Researcher: This site on a Sphingomonadaceae sulfurtransferase mixes greasy side chains with charged ones across helix, strand and loop. How does a nanobody cover the first kind without stranding the second away from water?

The target is: MFGFSRKPAHRDVSPVELQALLREGTAIVVDVREPNEFAAGHIPGARNLPLSRFDPAALPDAGGKALILSCAGGKRSAMALDRCAASKSSVDTHLAGGFGAWTSAGLPVEK

The starting nanobody, our first template, is: QVQLVETGGGLVQPGGSLRLSCTASGYLFRLYPMNWVRQAPGKGLEWLSGISWNGGIIYYVDSVKGRFTISRDNAKNTLYLQMNSLQPDDTAVYFCARGPLVPGSGLNFSYWGQGTQVTVSS

Predicted structure:
């Protein structure tokens, strides 16, 4: 018998967990919000690849690090992860609660 | 500091059962896939089983499929291996190993436990 939880493949991380991964150098962040949202404030070191023109093939080379998607609240990054899964990308992780949760936790912001 | 500590090994008769535990500390256990590997006397390392971060994807080598069951309890930072129908050729040191954070990065593990001895003998 077969075919259970392989489908819900999204892994989420909390803001504190993501900060720990970034501090140890094991993760990078790709922010799928629109450029104006990104410019107004983003997670330090994040790259911007908006969902509106999101292509998993355009994701940066993570150099062996985990590539973690982020958006404002988690919804757009979940949609981007669905596109990654559809294109057989190994990217499966996003920030729970997005940038909103990050800022609510009082974590550093870059402009 | 990443630490993995295996327990539950011992001497058991052929056909018997053992449950191994691997307690993790020093890292975000719930985010990593985990693996069981063994080394029989005078042999190389043999990968046995792996489990995804949430338990949703599980793999076994054919020689243990149906006899061994891998599981994890993320609330307790613990990985398990239930071993049934043990035979003398299952005698080995059993290690847990942390898999890569990046899915699909292979079986080259950087963090291992010290191992627990399992001996199957009459």
């Amino acid at each position: 018998m077969f075919g259970f939880s392989r489908k819900p493949a999204h892994r989420d991380v909390s803001p504190v967990e993501l900060q720990a991964l970034l501090r140890e150098g094991t993760a990078i962040v790709v922010d799928v919000r629109e450029p104006n949202e990104f410019a107004a404030g983003h997670i330090p070191g994040a790259r911007n690849l908006p969902l509106s023109r999101f292509d998993p093939a355009a994701l940066p080379d993570a150099g062996g690090k985990a590539l973690i998607l982020s958006c404002a609240g988690g919804k757009r990054s979940a949609m981007a992860l669905d596109r990654c899964a559809a294109s057989k990308s190994s990217v499966d992780t996003h920030l729970a609660g997005g940038f909103g949760a990050w800022t609510s936790a009082g974590l550093p912001v870059e402009k | 500091q990443v630490q993995l500590v295996e327990t539950g090994g011992g001497l058991v008769q052929p056909g018997g059962s053992l449950r191994l535990s691997c307690t993790a500390s020093g890292y975000l256990f719930r985010l990593y896939p985990m693996n069981w590997v063994r080394q029989a006397p005078g042999k190389g390392l043999e990968w046995l089983s792996g489990i995804s971060w949430n338990g949703g994807i599980i793999y076994y080598v054919d020689s243990v499929k149906g006899r061994f069951t891998i599981s994890r309890d993320n609330a307790k930072n613990t990985l398990y291996l239930q071993m049934n129908s043990l035979q003398p050729d299952d005698t080995a040191v059993y290690f847990c190993a942390r898999g890569p954070l990046v899915p699909g990065s292979g079986l080259n593990f950087s963090y291992w436990g010290q191992g627990t001895q399992v001996t199957v003998s009459s």

Modeller: That depends on what each change places against the surface. All structures and outcomes here are computed, with no measurement behind them.

Researcher: The first trial makes R30L and V102Q in the binder. R30, in CDR1, forms a salt bridge with target E17 and a hydrogen bond to the D12 backbone; V102, in CDR3, rests against target K65 and A66. True or false: the variant would outperform the template.

Modeller: False, it is predicted to underperform badly, with no reliable placement. Leucine cannot replace arginine's polar bonds, though either change could be responsible.

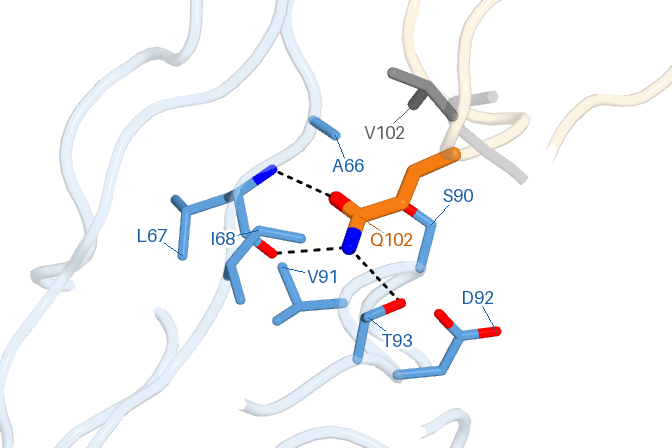
Binder V102Q is shown near target A66, L67 and T93, with the old side chain gray, the new one orange and target residues blue. The close-ups each come from a single predicted structure, whose polar contacts are dashed; only those that persist from model to model count as bonds in the text.

Researcher: N54, in CDR2, grazes target P8. L101, in CDR3, contacts target L21 and A66, and its backbone hydrogen-bonds to R11. Do N54R and L101Y tighten or loosen the modelled complex?

Modeller: They loosen it greatly, leaving no trustworthy contacts. Both residues grow, so crowding is plausible at either position.

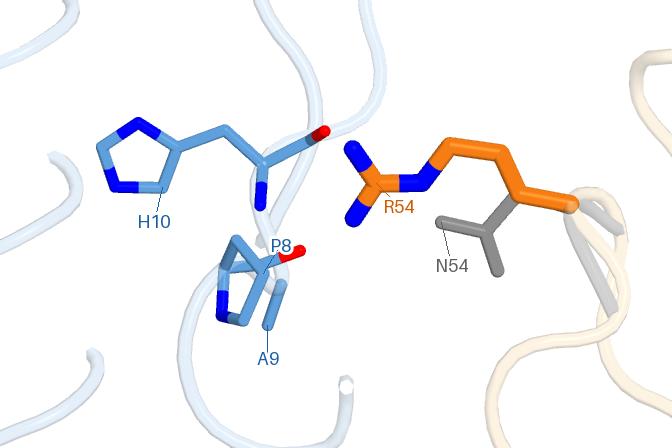
Binder N54R is overlaid on the template's pose near target P8, A9 and H10.

Researcher: G56 in CDR2 and P100 in CDR3 have no lasting target contact. Would G56E with P100N be a step backward?

Modeller: No, the prediction is more like standing still, so the template stays. E56 gains a salt bridge with target R6, while N100 remains unengaged. An exposed charge pair may add little because water competes for it.

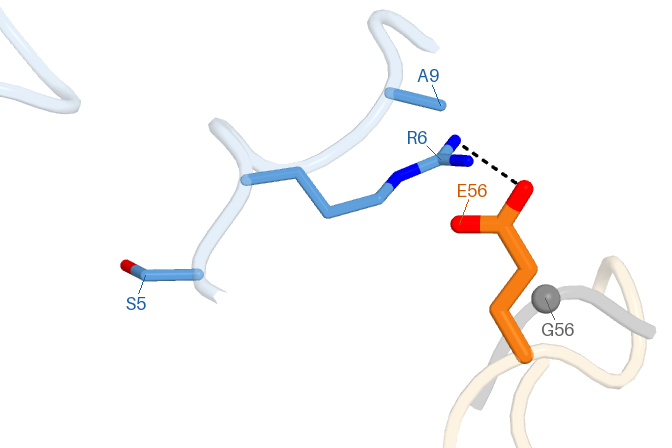
Binder G56E appears with target S5, R6 and A9.

Researcher: L28, in CDR1, lies against the target's helical E17 and L21. Would L28V be worth keeping?

Modeller: No, predicted binding declines, and the placement becomes uncertain. Valine is shorter and probably reaches the helix less well.

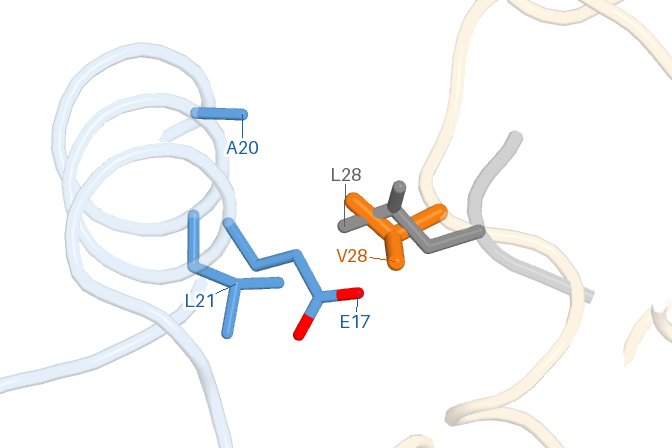
Binder L28V appears with target E17, A20 and L21.

Researcher: R30L replaces the arginine bonded to target D12 and E17, and G56A alters a glycine with no steady partner. True or false: this pair would beat the template.

Modeller: False, it is predicted to fall far behind, without a settled pose. Both trials containing R30L go badly, which casts suspicion on it without isolating it.

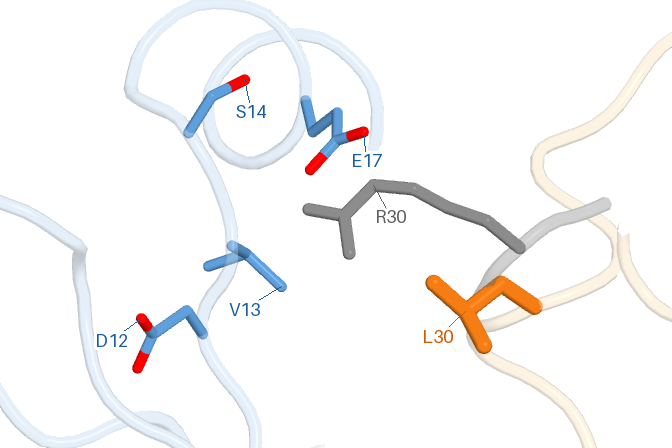
Binder R30L is shown beside target D12 and E17.

Researcher: Neither G56 nor its CDR2 neighbour I57 holds on to the target. Do G56D and I57K tighten or loosen the complex?

Modeller: Neither; modelled binding is about the same, and the template stays. D56 only brushes target A9 and K57 finds no partner, suggesting both sit at the fringe.

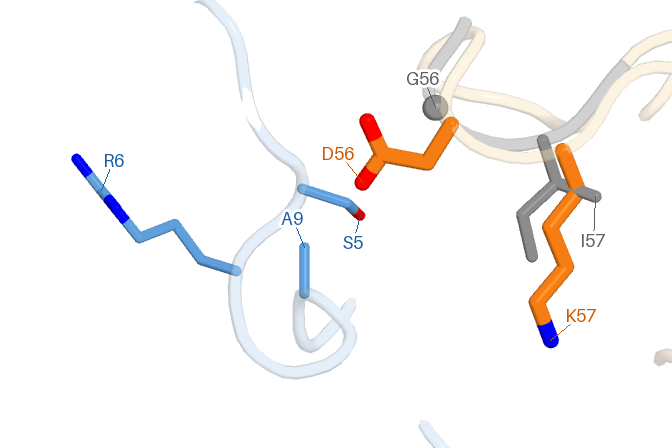
Binder G56D and I57K appear with target S5, R6 and A9.

Researcher: In the same loop, N54 skims target P8 and G55 makes no consistent contact. Would N54V with G55L be a step backward?

Modeller: Yes, predicted binding worsens sharply, and no clear pose emerges. Those sparse contacts don't explain it. Asparagine and glycine often support tight turns, so the loop's shape may suffer.

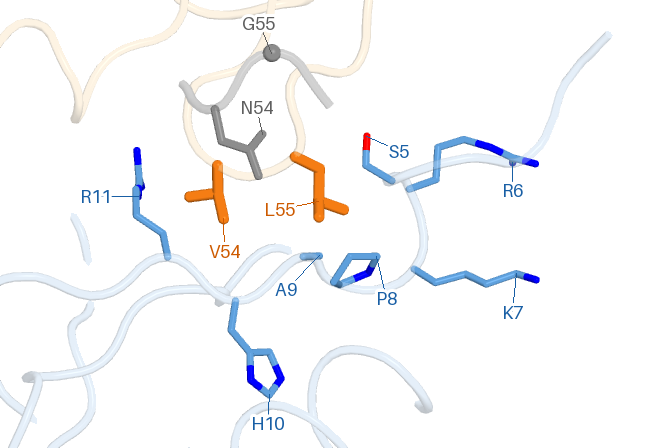
Binder N54V and G55L are overlaid on the template's pose along target S5 through R11.

Researcher: L31, in CDR1, nestles against target R11 and V13, its backbone hydrogen-bonded to R11, while I57 has no regular partner. Would L31W with I57Y be worth adopting?

Modeller: No, expected binding drops steeply, and the binder cannot be placed reliably. Tryptophan may be too bulky there, although I57Y could contribute.

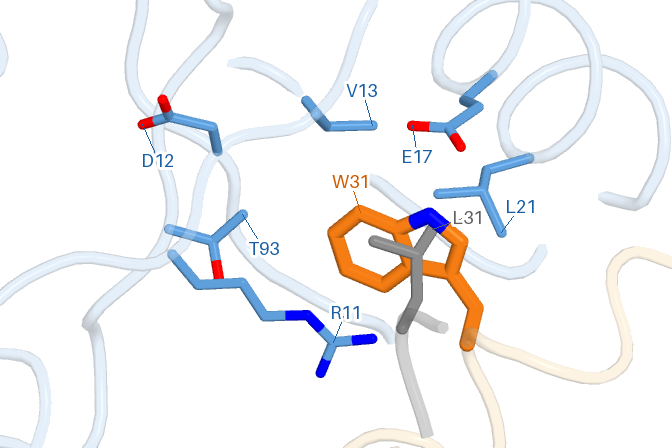
Binder L31W is shown among target R11, V13, E17 and L21.

Researcher: Take L28F, where leucine meets target E17 and L21, with G56E at the unengaged glycine. True or false: this would outperform the template.

Modeller: True, it is predicted to bind better, and both changes enter the template. F28 lies against target E17 and A20, binder L31 gains contact with E17, and E56 merely grazes target A9. The broad ring probably covers the helix better. G56E featured in a tie earlier, which points toward L28F without proving it.

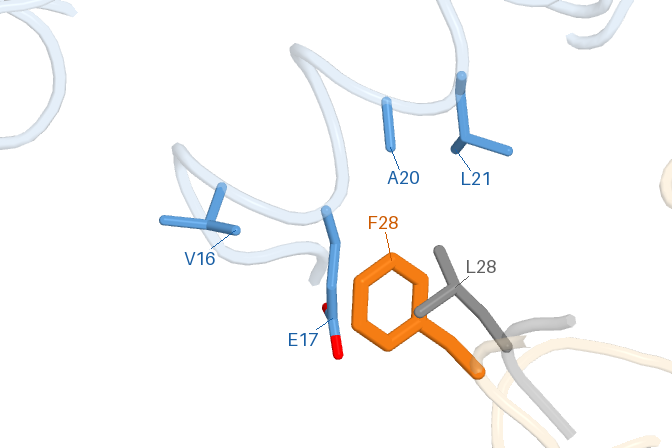
Binder L28F appears with target V16, E17, A20 and L21.

Researcher: F28 now covers target E17 and A20, and W53, in CDR2, leans on target H10 and R11. In the model, do F28H and W53E tighten or loosen the complex?

Modeller: They loosen it severely, and the pose is unresolved. Glutamate might seem a match for target R11, but it gives up tryptophan's flat packing surface, while histidine is more polar than phenylalanine. Either could matter.

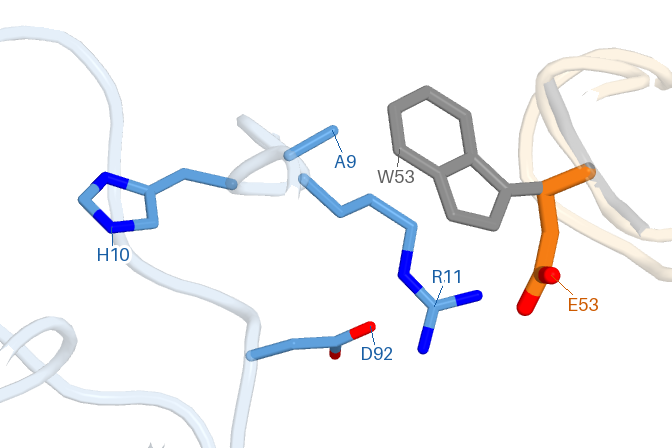
Binder W53E is overlaid on the template's pose near target H10, R11 and D92.

Researcher: R30F alone replaces the arginine linked to target D12 and E17. Would that be a step backward?

Modeller: Yes, a large one in predicted binding, with no dependable pose. This isolates position 30: a hydrophobic ring apparently cannot stand in for the salt bridge and hydrogen bond.

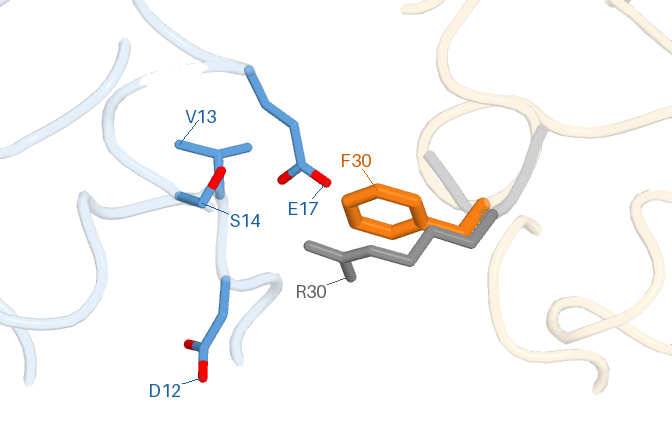
Binder R30F is shown beside target D12, S14 and E17.

Researcher: L31 now touches target R11, V13 and E17, keeping its backbone bond to R11. Would L31Y be worth keeping?

Modeller: No, computed binding declines heavily, and no convincing arrangement remains. Tyrosine has the same backbone, so its larger, more polar side chain probably fits poorly, consistent with the tryptophan trial.

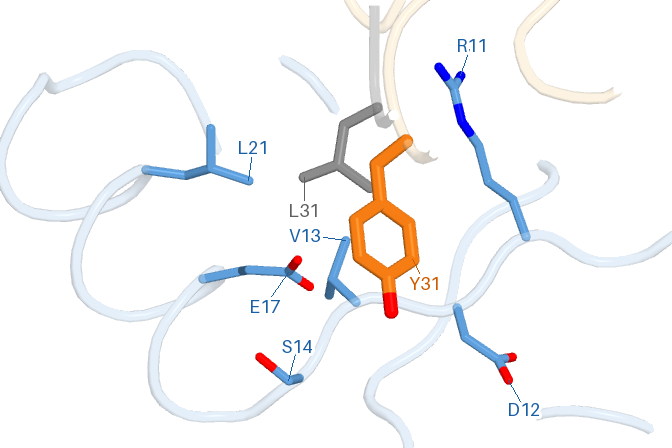
Binder L31Y appears among target R11, V13, E17 and L21.

Researcher: R30E reverses the charge of the residue bonded to target D12 and E17, and E56D shortens the one brushing target A9. True or false: the variant would outdo the template.

Modeller: False, it is expected to do far worse, with no definite pose. Repulsion between E30 and the target's acids is likely, though E56D is not tested separately.

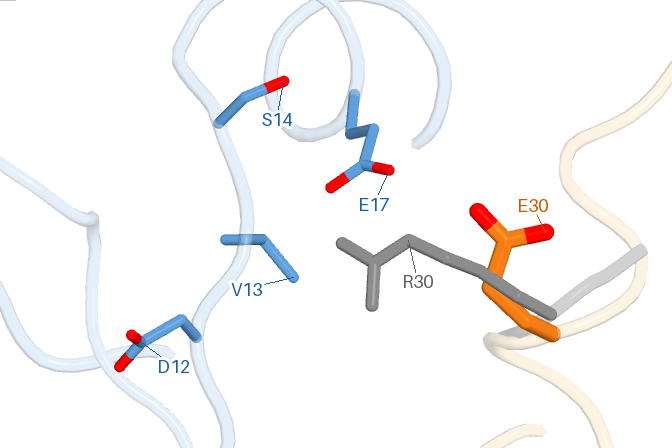
Binder R30E is shown with target D12, V13, S14 and E17.

Researcher: L31 sits against target R11, V13 and E17, while Y32, also in CDR1, just reaches target L21 and E24. Do L31H and Y32V tighten or loosen the modelled complex?

Modeller: They loosen it considerably, leaving the contacts uncertain. Histidine may suit leucine's niche as poorly as the other rings seem to, but shrinking Y32 could also hurt.

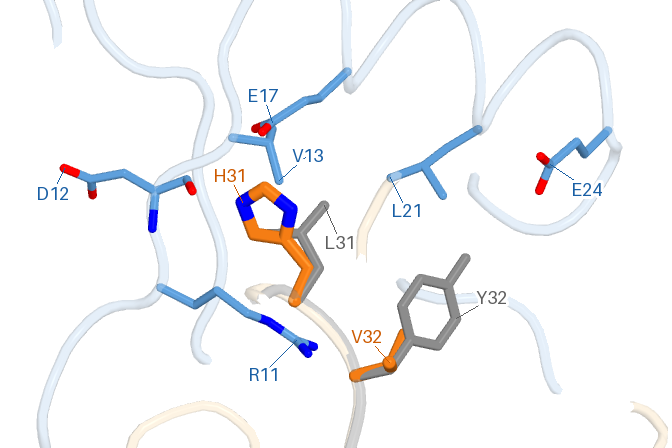
Binder L31H and Y32V are overlaid on the template's pose near target R11, V13, L21 and E24.

Researcher: Y32F removes only the hydroxyl from that tyrosine skimming target L21 and E24. Would it be a step backward?

Modeller: No, a predicted step forward, and it joins the template. F32 settles against target L21, and binder R98, in CDR3, gains a salt bridge with target E24, although V102 loses contact with target K65. Removing the hydroxyl may let the ring sit closer to the leucine and leave the glutamate free to pair.

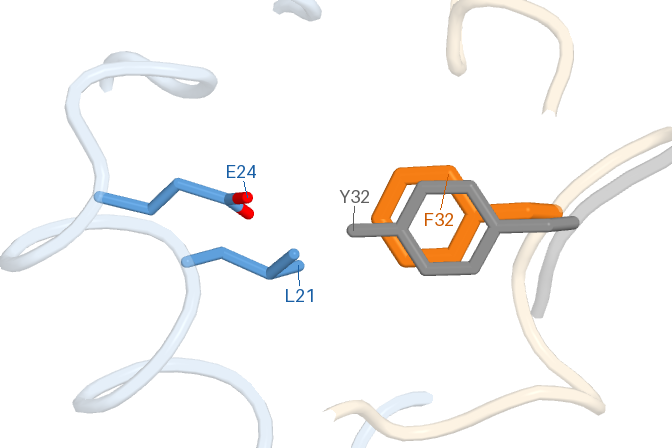
Binder Y32F appears beside target L21 and E24.

Researcher: In CDR3, V102 now contacts only target A66, and G104 has no stable contact. Would V102Y with G104T be worth keeping?

Modeller: Yes, predicted binding improves, and both are kept. Y102 spreads over target A66, L67, S90 and V91, hydrogen-bonding to the L67 backbone and to T93. Binder L101 adds packing against target R11, while T104 stays unengaged. A ring with a satisfied hydroxyl is a plausible explanation, but the two changes are not separated.

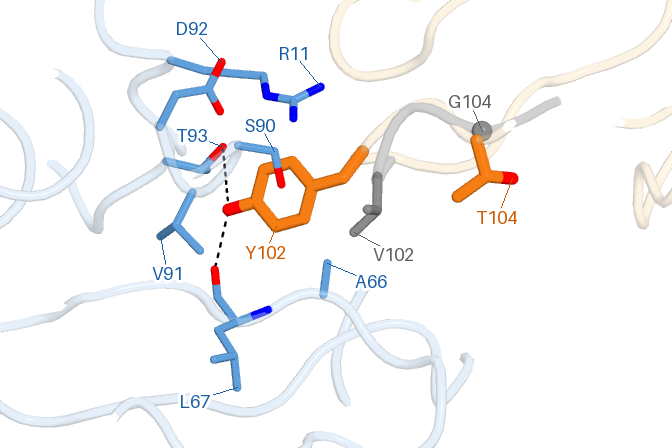
Binder V102Y and G104T appear with target A66, L67, S90, V91 and T93.

Researcher: Which design is best overall?

Modeller: The one carrying L28F, Y32F, G56E, V102Y and G104T. It is predicted to bind far better than the start, with a confidently modelled interface.

Its sequence is: QVQLVETGGGLVQPGGSLRLSCTASGYFFRLFPMNWVRQAPGKGLEWLSGISWNGEIIYYVDSVKGRFTISRDNAKNTLYLQMNSLQPDDTAVYFCARGPLYPTSGLNFSYWGQGTQVTVSS

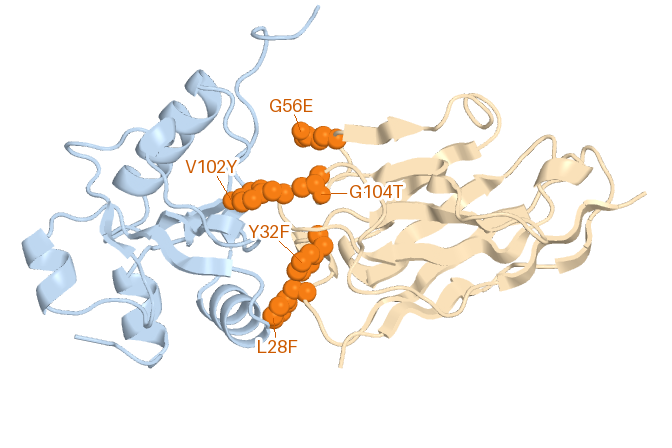
The whole final complex shows the target in pale blue and the binder in pale orange, with side chains that differ from the start as orange spheres.

Researcher: So what does this target want from a binder?

Modeller: The predictions favor hydrophobic packing flanked by well-placed polar bonds. In CDR1, that means phenylalanines at 28 and 32 against the target's helix, leucine at 31, and arginine at 30 for target D12 and E17. In CDR2, W53 covers target R11. In CDR3, R98 pairs with target E24, L101 contacts target R11, L21 and A66, and Y102 both packs and hydrogen-bonds around target L67 and T93.

They argue against hydrophobic or acidic replacements for binder R30, rings at 31 and a shorter side chain at 28. Paired changes also suggest caution at binder 53 to 55 and 101, while charges at 56 and 57 seem tolerated but bring no clear predicted gain.